Interviewer: The target is PTS lactose/cellobiose transporter subunit IIA from Erysipelotrichales.

Target sequence: MKEYNASDLNKLAMEIILYAGDCRNLVNDAFKASGDGKNFEEIKELFNQARLKITKAHKLQTDVIQSTILNEKQEMTMLFIHAQDTLMTINSELFISENVLQLYYKSGLHLNLKLDQ

Starting minibinder: MSEKERKNRERKRKLIKMALEVHEEYEGTEEAEEAEEAALLFLEMFDSPAADEILEKHIDDESKSPREIVRRVRRDLRKELRKQQ

The predicted pose of the binder on its target:
């Protein structure tokens, strides 16, 4: 089991923030693409890419959480705490956004609302 | 999303990427610690117009290295945080 000193945690935190942020940007791209009239397969691909990014962030978080469970001396940093908050917020955004866009396409609204743009 | 908001998101990502690069290249040094602080200060000032202006001032300056950019962002964010208290 790896222990993480403060420098290790802060590096992981920045990596988590970067991967989670990439996920958020891809979700935003999916909403823009839907407004631009892209089909559902193009939207699904963007969500697949977003999921790959956030999965990398989750793995880094899991490794540290496992260390805190198995090692009472595992330290924490404020930057890592913020990274976890960022990750969980974006995870919720991914879940909700995917369901919203699935509903948008299943309902047929994408055929009508495109004209307002 | 406005063009300004899109560019601000890109600058935010670029700051974290630069901070990570500086941290990795200068591991164990004051520069690595400054990169950590720059990231933390930015997160503390999330969605602040003042923080966005600081990023806009420095992030796209191609005449400066990532280390110099991160150092200047950290300095300006730290100064701004003190003013808001």
């Amino acid at each position: 089991m790896k222990e993480y000193n403060a420098s290790d945690l802060n590096k992981l935190a920045m990596e988590i923030i970067l991967y989670a942020g990439d996920c958020r940007n891809l979700v935003n791209d999916a909403f823009k693409a839907s407004g631009d009239g892209k089909n559902f397969e193009e939207i699904k691909e963007l969500f697949n890419q977003a999921r790959l990014k956030i999965t990398k962030a989750h793995k880094l978080q899991t490794d540290v959480i496992q260390s805190t469970i198995l090692n009472e001396k595992q330290e924490m940093t404020m930057l890592f705490i913020h990274a976890q908050d960022t990750l969980m917020t974006i995870n919720s955004e991914l879940f909700i956004s995917e369901n919203v866009l699935q509903l948008y396409y299943k309902s047929g609204l994408h055929l009508n609302l495109k004209l307002d743009q | 999303m406005s063009e300004k908001e899109r560019k601000n998101r890109e600058r935010k990502r670029k700051l974290i990427k630069m901070a990570l690069e500086v941290h990795e290249e200068y591991e164990g040094t004051e520069e690595a610690e400054e990169a950590e602080e720059a990231a933390l200060l930015f997160l503390e000032m999330f969605d602040s117009p003042a923080a966005d202006e600081i990023l806009e001032k420095h992030i796209d300056d191609e005449s400066k290295s990532p280390r110099e950019i991160v150092r200047r962002v950290r300095r300006d964010l730290r100064k701004e945080l003190r003013k808001q208290q």

All structures and binding effects here are computed predictions, not experimental findings.

What does E27K, in a binder loop, do?

Designer: Predicted affinity is higher, and this design becomes the current lead. Binder E27 sits near target D8, pairing two negative charges. The lysine only grazes target S7 and D8, so the gain probably comes from removing repulsion.

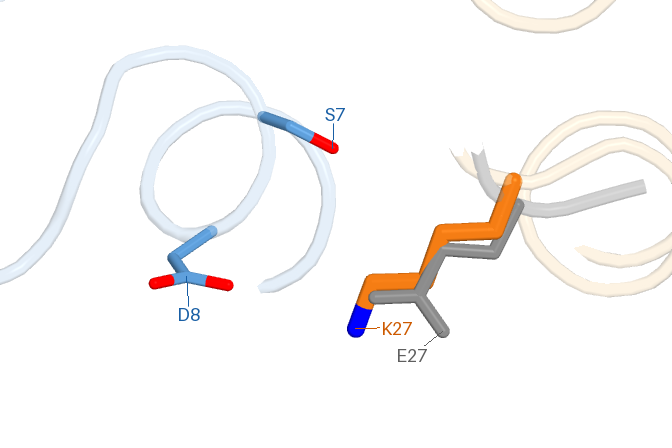
E27K beside target S7 and D8, with the old side chain gray, the new one orange and target residues blue. Here and below, any dashes link polar atoms that lie close in one sampled model; the description keeps to bonds found in a majority of the models.

Interviewer: What about E24Y, in the binder's first helix?

Designer: Predicted binding is greatly reduced. Binder E24 rests against target K11 and forms a salt bridge with it, whereas tyrosine finds no lasting contact. An uncharged ring apparently cannot replace that charge pair, so E24 stays.

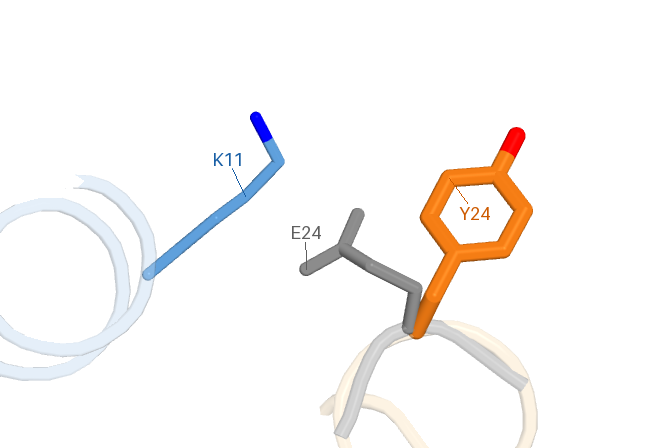
E24Y with target K11.

Interviewer: And H23Y/E24Q, in the same helix?

Designer: The pair underperforms in silico. Binder H23 hydrogen-bonds to target S7; tyrosine bonds to target N10 instead and loses contact with K11. Glutamine still touches target K11 but lacks the charge for a salt bridge. Either substitution could be responsible.

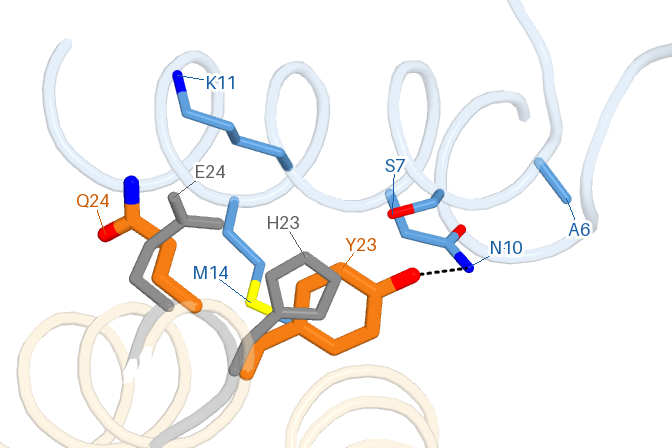
H23Y/E24Q among target S7, N10, K11 and M14.

Interviewer: How does E24Y/K27R/E36K fare?

Designer: Predicted affinity is far lower, and no reliable bound structure emerges. The design removes the acid paired with target K11 and reverses the charge of binder E36, which hydrogen-bonds to target N10 from the second helix. E24Y is costly alone, so the other two cannot be judged.

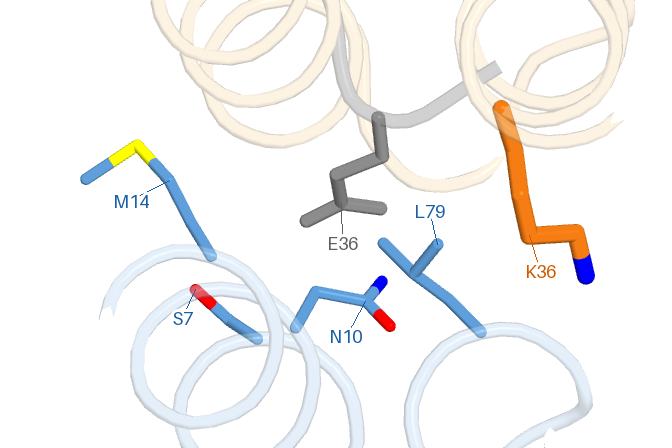
E36K with target S7, N10, M14 and L79.

Interviewer: What happens with A19F/A39W/E44T, across both helices?

Designer: It is predicted to destabilize the complex severely, leaving the binder's placement uncertain. In the current lead, binder A39 fits against target M14 and L79, while A19 and E44 lightly touch target M14 and H82, respectively. Large rings in place of alanines may crowd the interface.

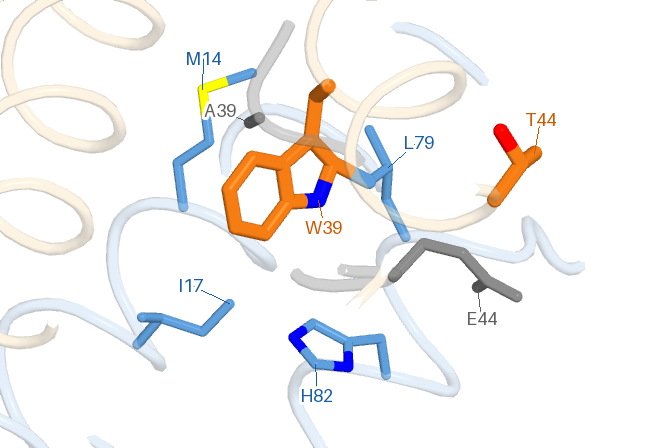
A39W/E44T near target M14, I17, L79 and H82.

Interviewer: And the loop substitutions M1N/K27S?

Designer: Predicted binding is essentially unchanged, so the current lead stands. Binder position 1 has no stable target contact either way, and serine gives up the lysine's faint contact with target S7 and D8. This suggests that avoiding an acid at 27 matters more than supplying a positive charge.

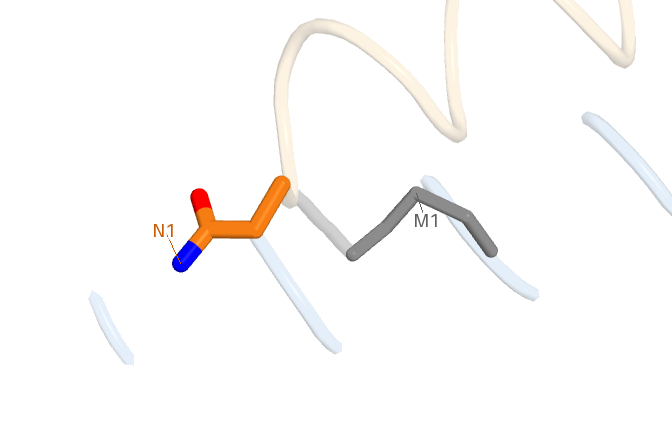
M1N, with the old binder overlaid on the new pose and no target residue close enough to draw.

Interviewer: What comes of L20N/E36H/E44Q?

Designer: It is predicted to be very harmful, with no dependable arrangement of the complex. Binder L20 lies against target K11, M14 and E15, and polar asparagine may cover their nonpolar portions poorly. The glutamates facing target N10 and H82 change too, so the cause is unresolved.

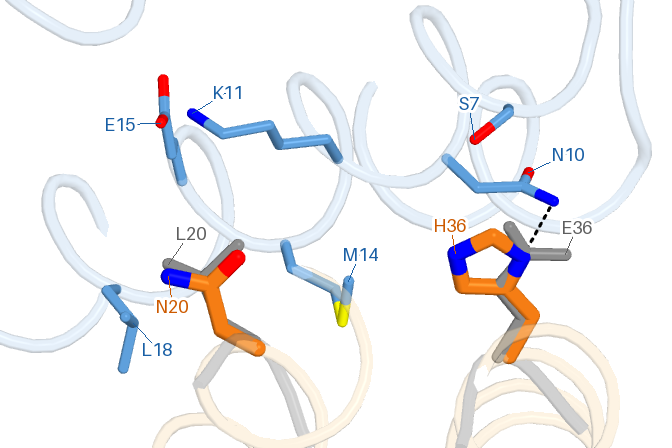
L20N/E36H with target N10, K11, M14 and E15.

Interviewer: How about I16L/E44T?

Designer: Predicted affinity is lower. Binder I16, in the first helix, meets a hydrophobic patch of target M14, I17 and L18; leucine keeps only the latter two. Binder position 44 skims target H82 before and after. Side-chain shape at 16 may matter, though the threonine could also contribute.

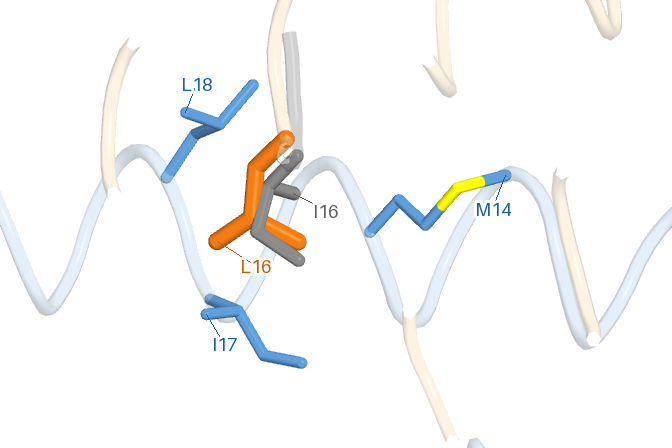
I16L against target M14, I17 and L18.

Interviewer: What does H23R do by itself?

Designer: It reduces predicted binding. Arginine preserves the hydrogen bonds to target S7 but no longer nestles against it. Binder L20 also loses target K11 and E15, and binder A39 loses target M14. The longer side chain seems to disturb the surrounding fit.

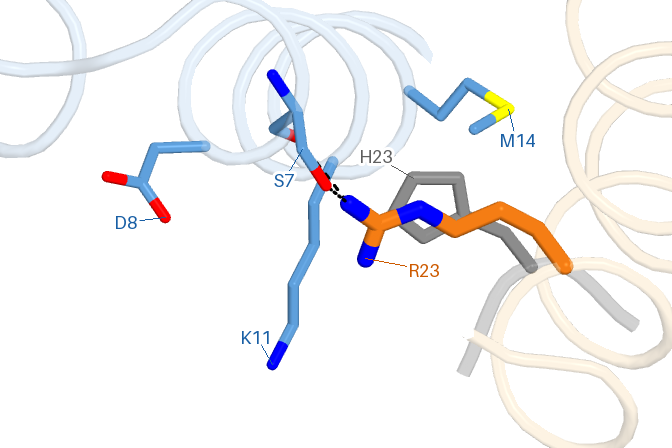
H23R with target S7, D8, K11 and M14.

Interviewer: And A19S/H23Y/E24D, all in the first helix?

Designer: This design badly underperforms in silico, and its contacts are too uncertain to read. It replaces the histidine bonded to target S7 and shortens the acid paired with target K11. Aspartate keeps the charge but might lack the reach, which this combination cannot establish.

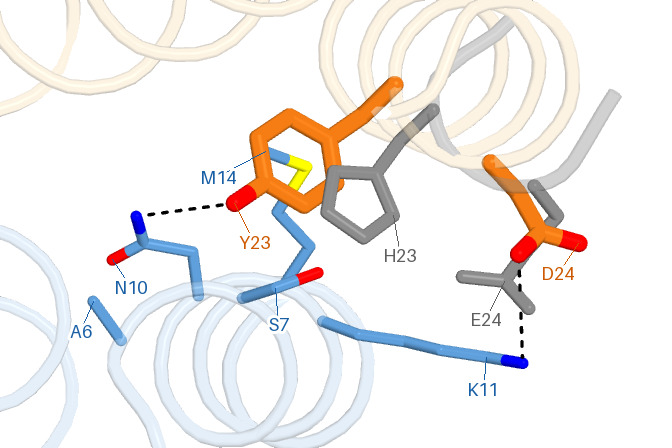
H23Y/E24D beside target S7, N10, K11 and M14.

Interviewer: What about L20I/L40W, one in each helix?

Designer: Predicted binding is improved, and both join E27K in the current lead. Isoleucine retains target M14 and E15 but loses K11. Tryptophan meets target M78, L79 and H82, as leucine does, perhaps covering them more fully. Binder K17 and F46 gain contacts with target L18 and R24, respectively, although binder R13 now approaches the like-charged target K53. Neither substitution can take sole credit.

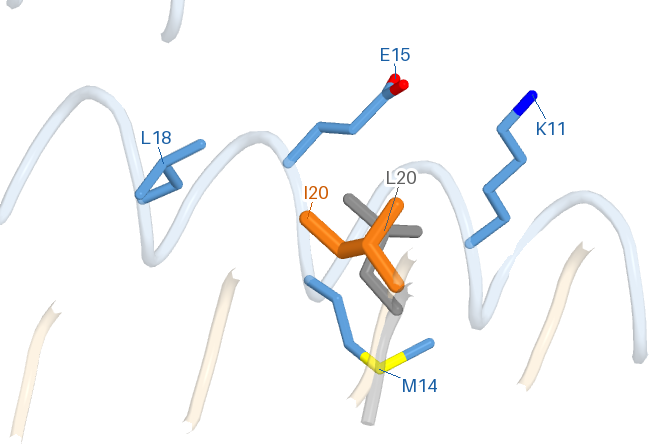
L20I with target K11, M14, E15 and L18.

Interviewer: How does K17V/H23R compare with that?

Designer: Predicted affinity is much lower, without a trustworthy binding position. In the current lead, binder K17 touches target L18, and binder H23 sits against target S7, K11 and M14. H23R is unfavorable alone in the earlier lead, making it a plausible contributor.

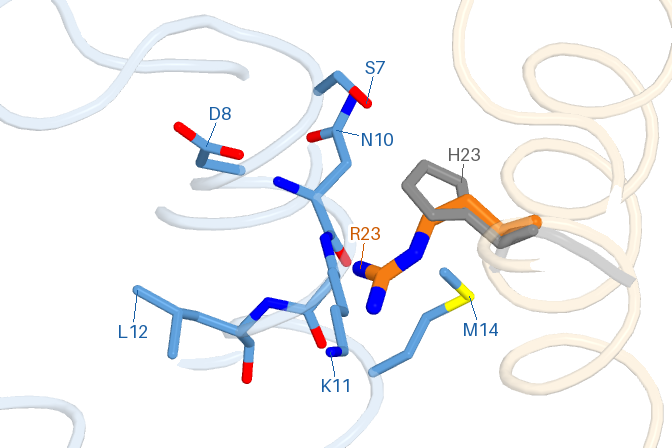
H23R overlaid on the earlier design's pose, near target S7, K11 and M14.

Interviewer: And W40L/F46M?

Designer: Together they are predicted to be harmless but offer no clear gain, so the current lead stays. Leucine keeps target L79 and H82 while losing M78. Binder F46, in a loop, leans on target R24, whereas methionine only brushes R24 and T86. Tryptophan appears dispensable, at least alongside M46.

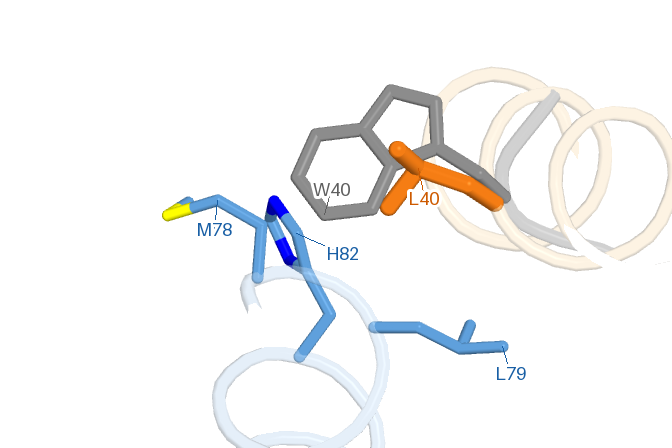
W40L beside target M78, L79 and H82.

Interviewer: What is the result for M1S/E24F/E36D?

Designer: Predicted binding is sharply reduced, and the binder has no convincing placement. Binder M1 only grazes target D29 and K32. Likelier causes are the loss of the salt bridge to target K11, as with E24Y, and the shorter acid facing target N10.

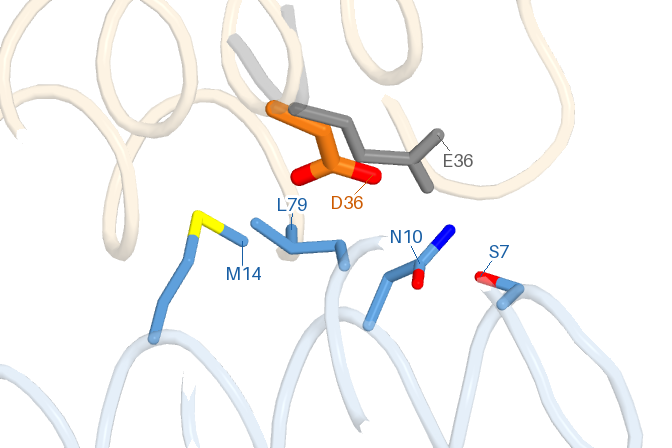
E36D overlaid on the earlier design's pose, with target S7, N10, M14 and L79.

Interviewer: How about R9H/A19F/I20K, along the first helix?

Designer: It is predicted to destabilize the complex greatly, leaving the new contacts unknown. Binder R9 forms a salt bridge with target D29 and a hydrogen bond to the backbone of target N25, which a shorter, mostly neutral histidine may not sustain. Bulk at 19 or charge at 20, both beside target M14, could also hurt.

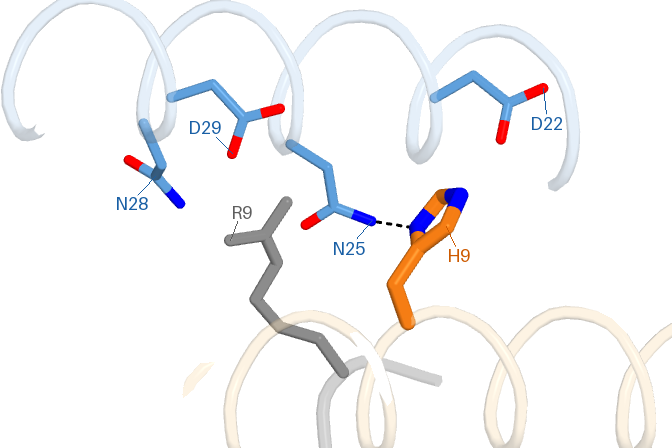
R9H with target D22, N25, N28 and D29.

Interviewer: And A35L/E36K/F46Y?

Designer: Predicted affinity is far lower, with no well-defined complex. Lysine cannot accept a hydrogen bond as binder E36 may from target N10. However, the design also enlarges side chains beside target M14 and R24, so the effects cannot be separated.

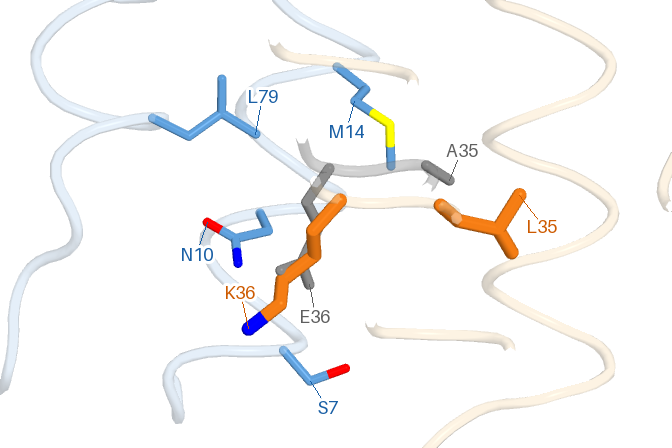
A35L/E36K near target S7, N10, M14 and L79.

Interviewer: What does E36D/L43K/E44A do in the second helix?

Designer: It is predicted to be strongly harmful. Aspartate keeps the hydrogen bond to target N10, which points toward the other substitutions. Lysine at 43 loses the leucine's hydrophobic contact with target I17, and alanine drops the hydrogen bond to target H82. The bridge from binder R9 to target D29 also disappears.

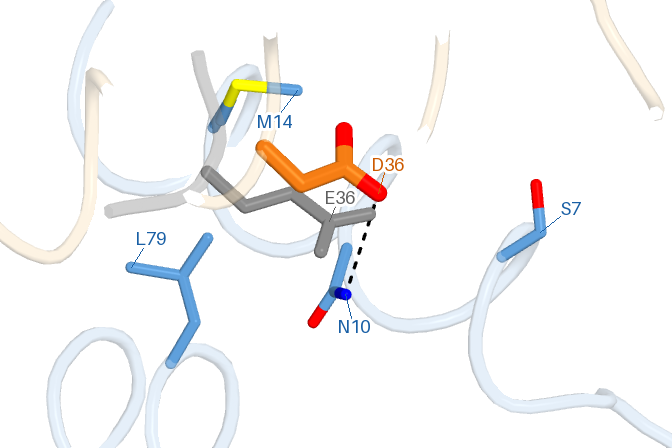
E36D with target S7, N10, M14 and L79.

Interviewer: What about K17E/A19L/F46M?

Designer: It outperforms the current lead in silico, and all three are carried forward. Their own contacts do not explain why: positions 17 and 46 loosen against target L18 and R24, and 19 still only skims target M14. The benefit may be indirect, since binder D47 gains a salt bridge with target R24, while binder E36 and L43 reach target M14 and T86, respectively.

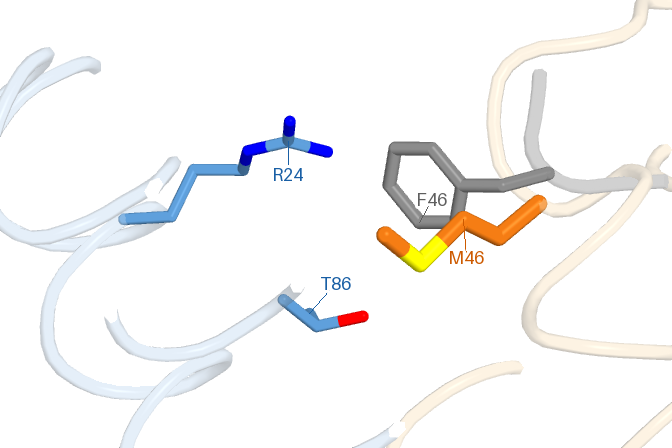
F46M beside target R24 and T86.

Interviewer: And I16F/H23E?

Designer: Predicted binding is greatly reduced. Phenylalanine adds target M14 to its contacts with I17 and L18, and glutamate trades a close fit against target S7 for a hydrogen bond. Meanwhile, binder L43 loses target T86, and binder D47 loses its bridge to target R24. The local gains may come at the expense of the wider fit.

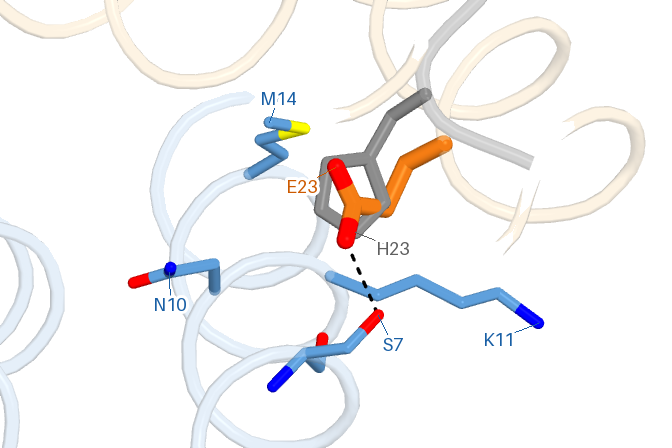
H23E with target S7, N10, K11 and M14.

Interviewer: Which design is best overall?

Designer: The one carrying K17E/A19L/L20I/E27K/L40W/F46M. Its predicted affinity is far higher than the starting binder's, and its interface is modelled with confidence.

Final sequence: MSEKERKNRERKRKLIEMLIEVHEEYKGTEEAEEAEEAAWLFLEMMDSPAADEILEKHIDDESKSPREIVRRVRRDLRKELRKQQ

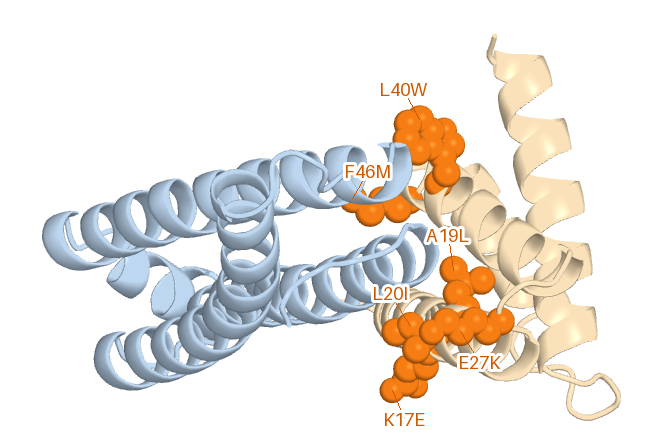
The whole final complex, with the target pale blue, the binder pale orange and side chains that differ from the start as orange spheres.

Interviewer: What does this target want from a binder?

Designer: The predictions favor a hydrophobic center spread over two helices. Binder I16 covers target I17 and L18, I20 meets target M14 and E15, and small A39 fits against target M14 and L79. Tryptophan or leucine at binder position 40 lies on target L79 and H82, while binder L43 reaches target I17, H82 and T86.

Around that center, they favor complementary charges: binder E24 with target K11, R9 with target D29, R13 with target D22, and D47 with target R24. Binder K27 ends up bridging to target D8, though serine seems tolerated in an earlier lead. Histidine suits binder position 23, against target S7, K11 and M14, and binder E36 and E44 hydrogen-bond to target N10 and H82.

Single substitutions argue against glutamate at binder position 27, tyrosine at 24 and arginine at 23. With less certainty, because these come only in combinations, the predictions also disfavor large rings at 16, 19 or 39, polar or charged side chains at 20 or 43, and replacing R9 or E36.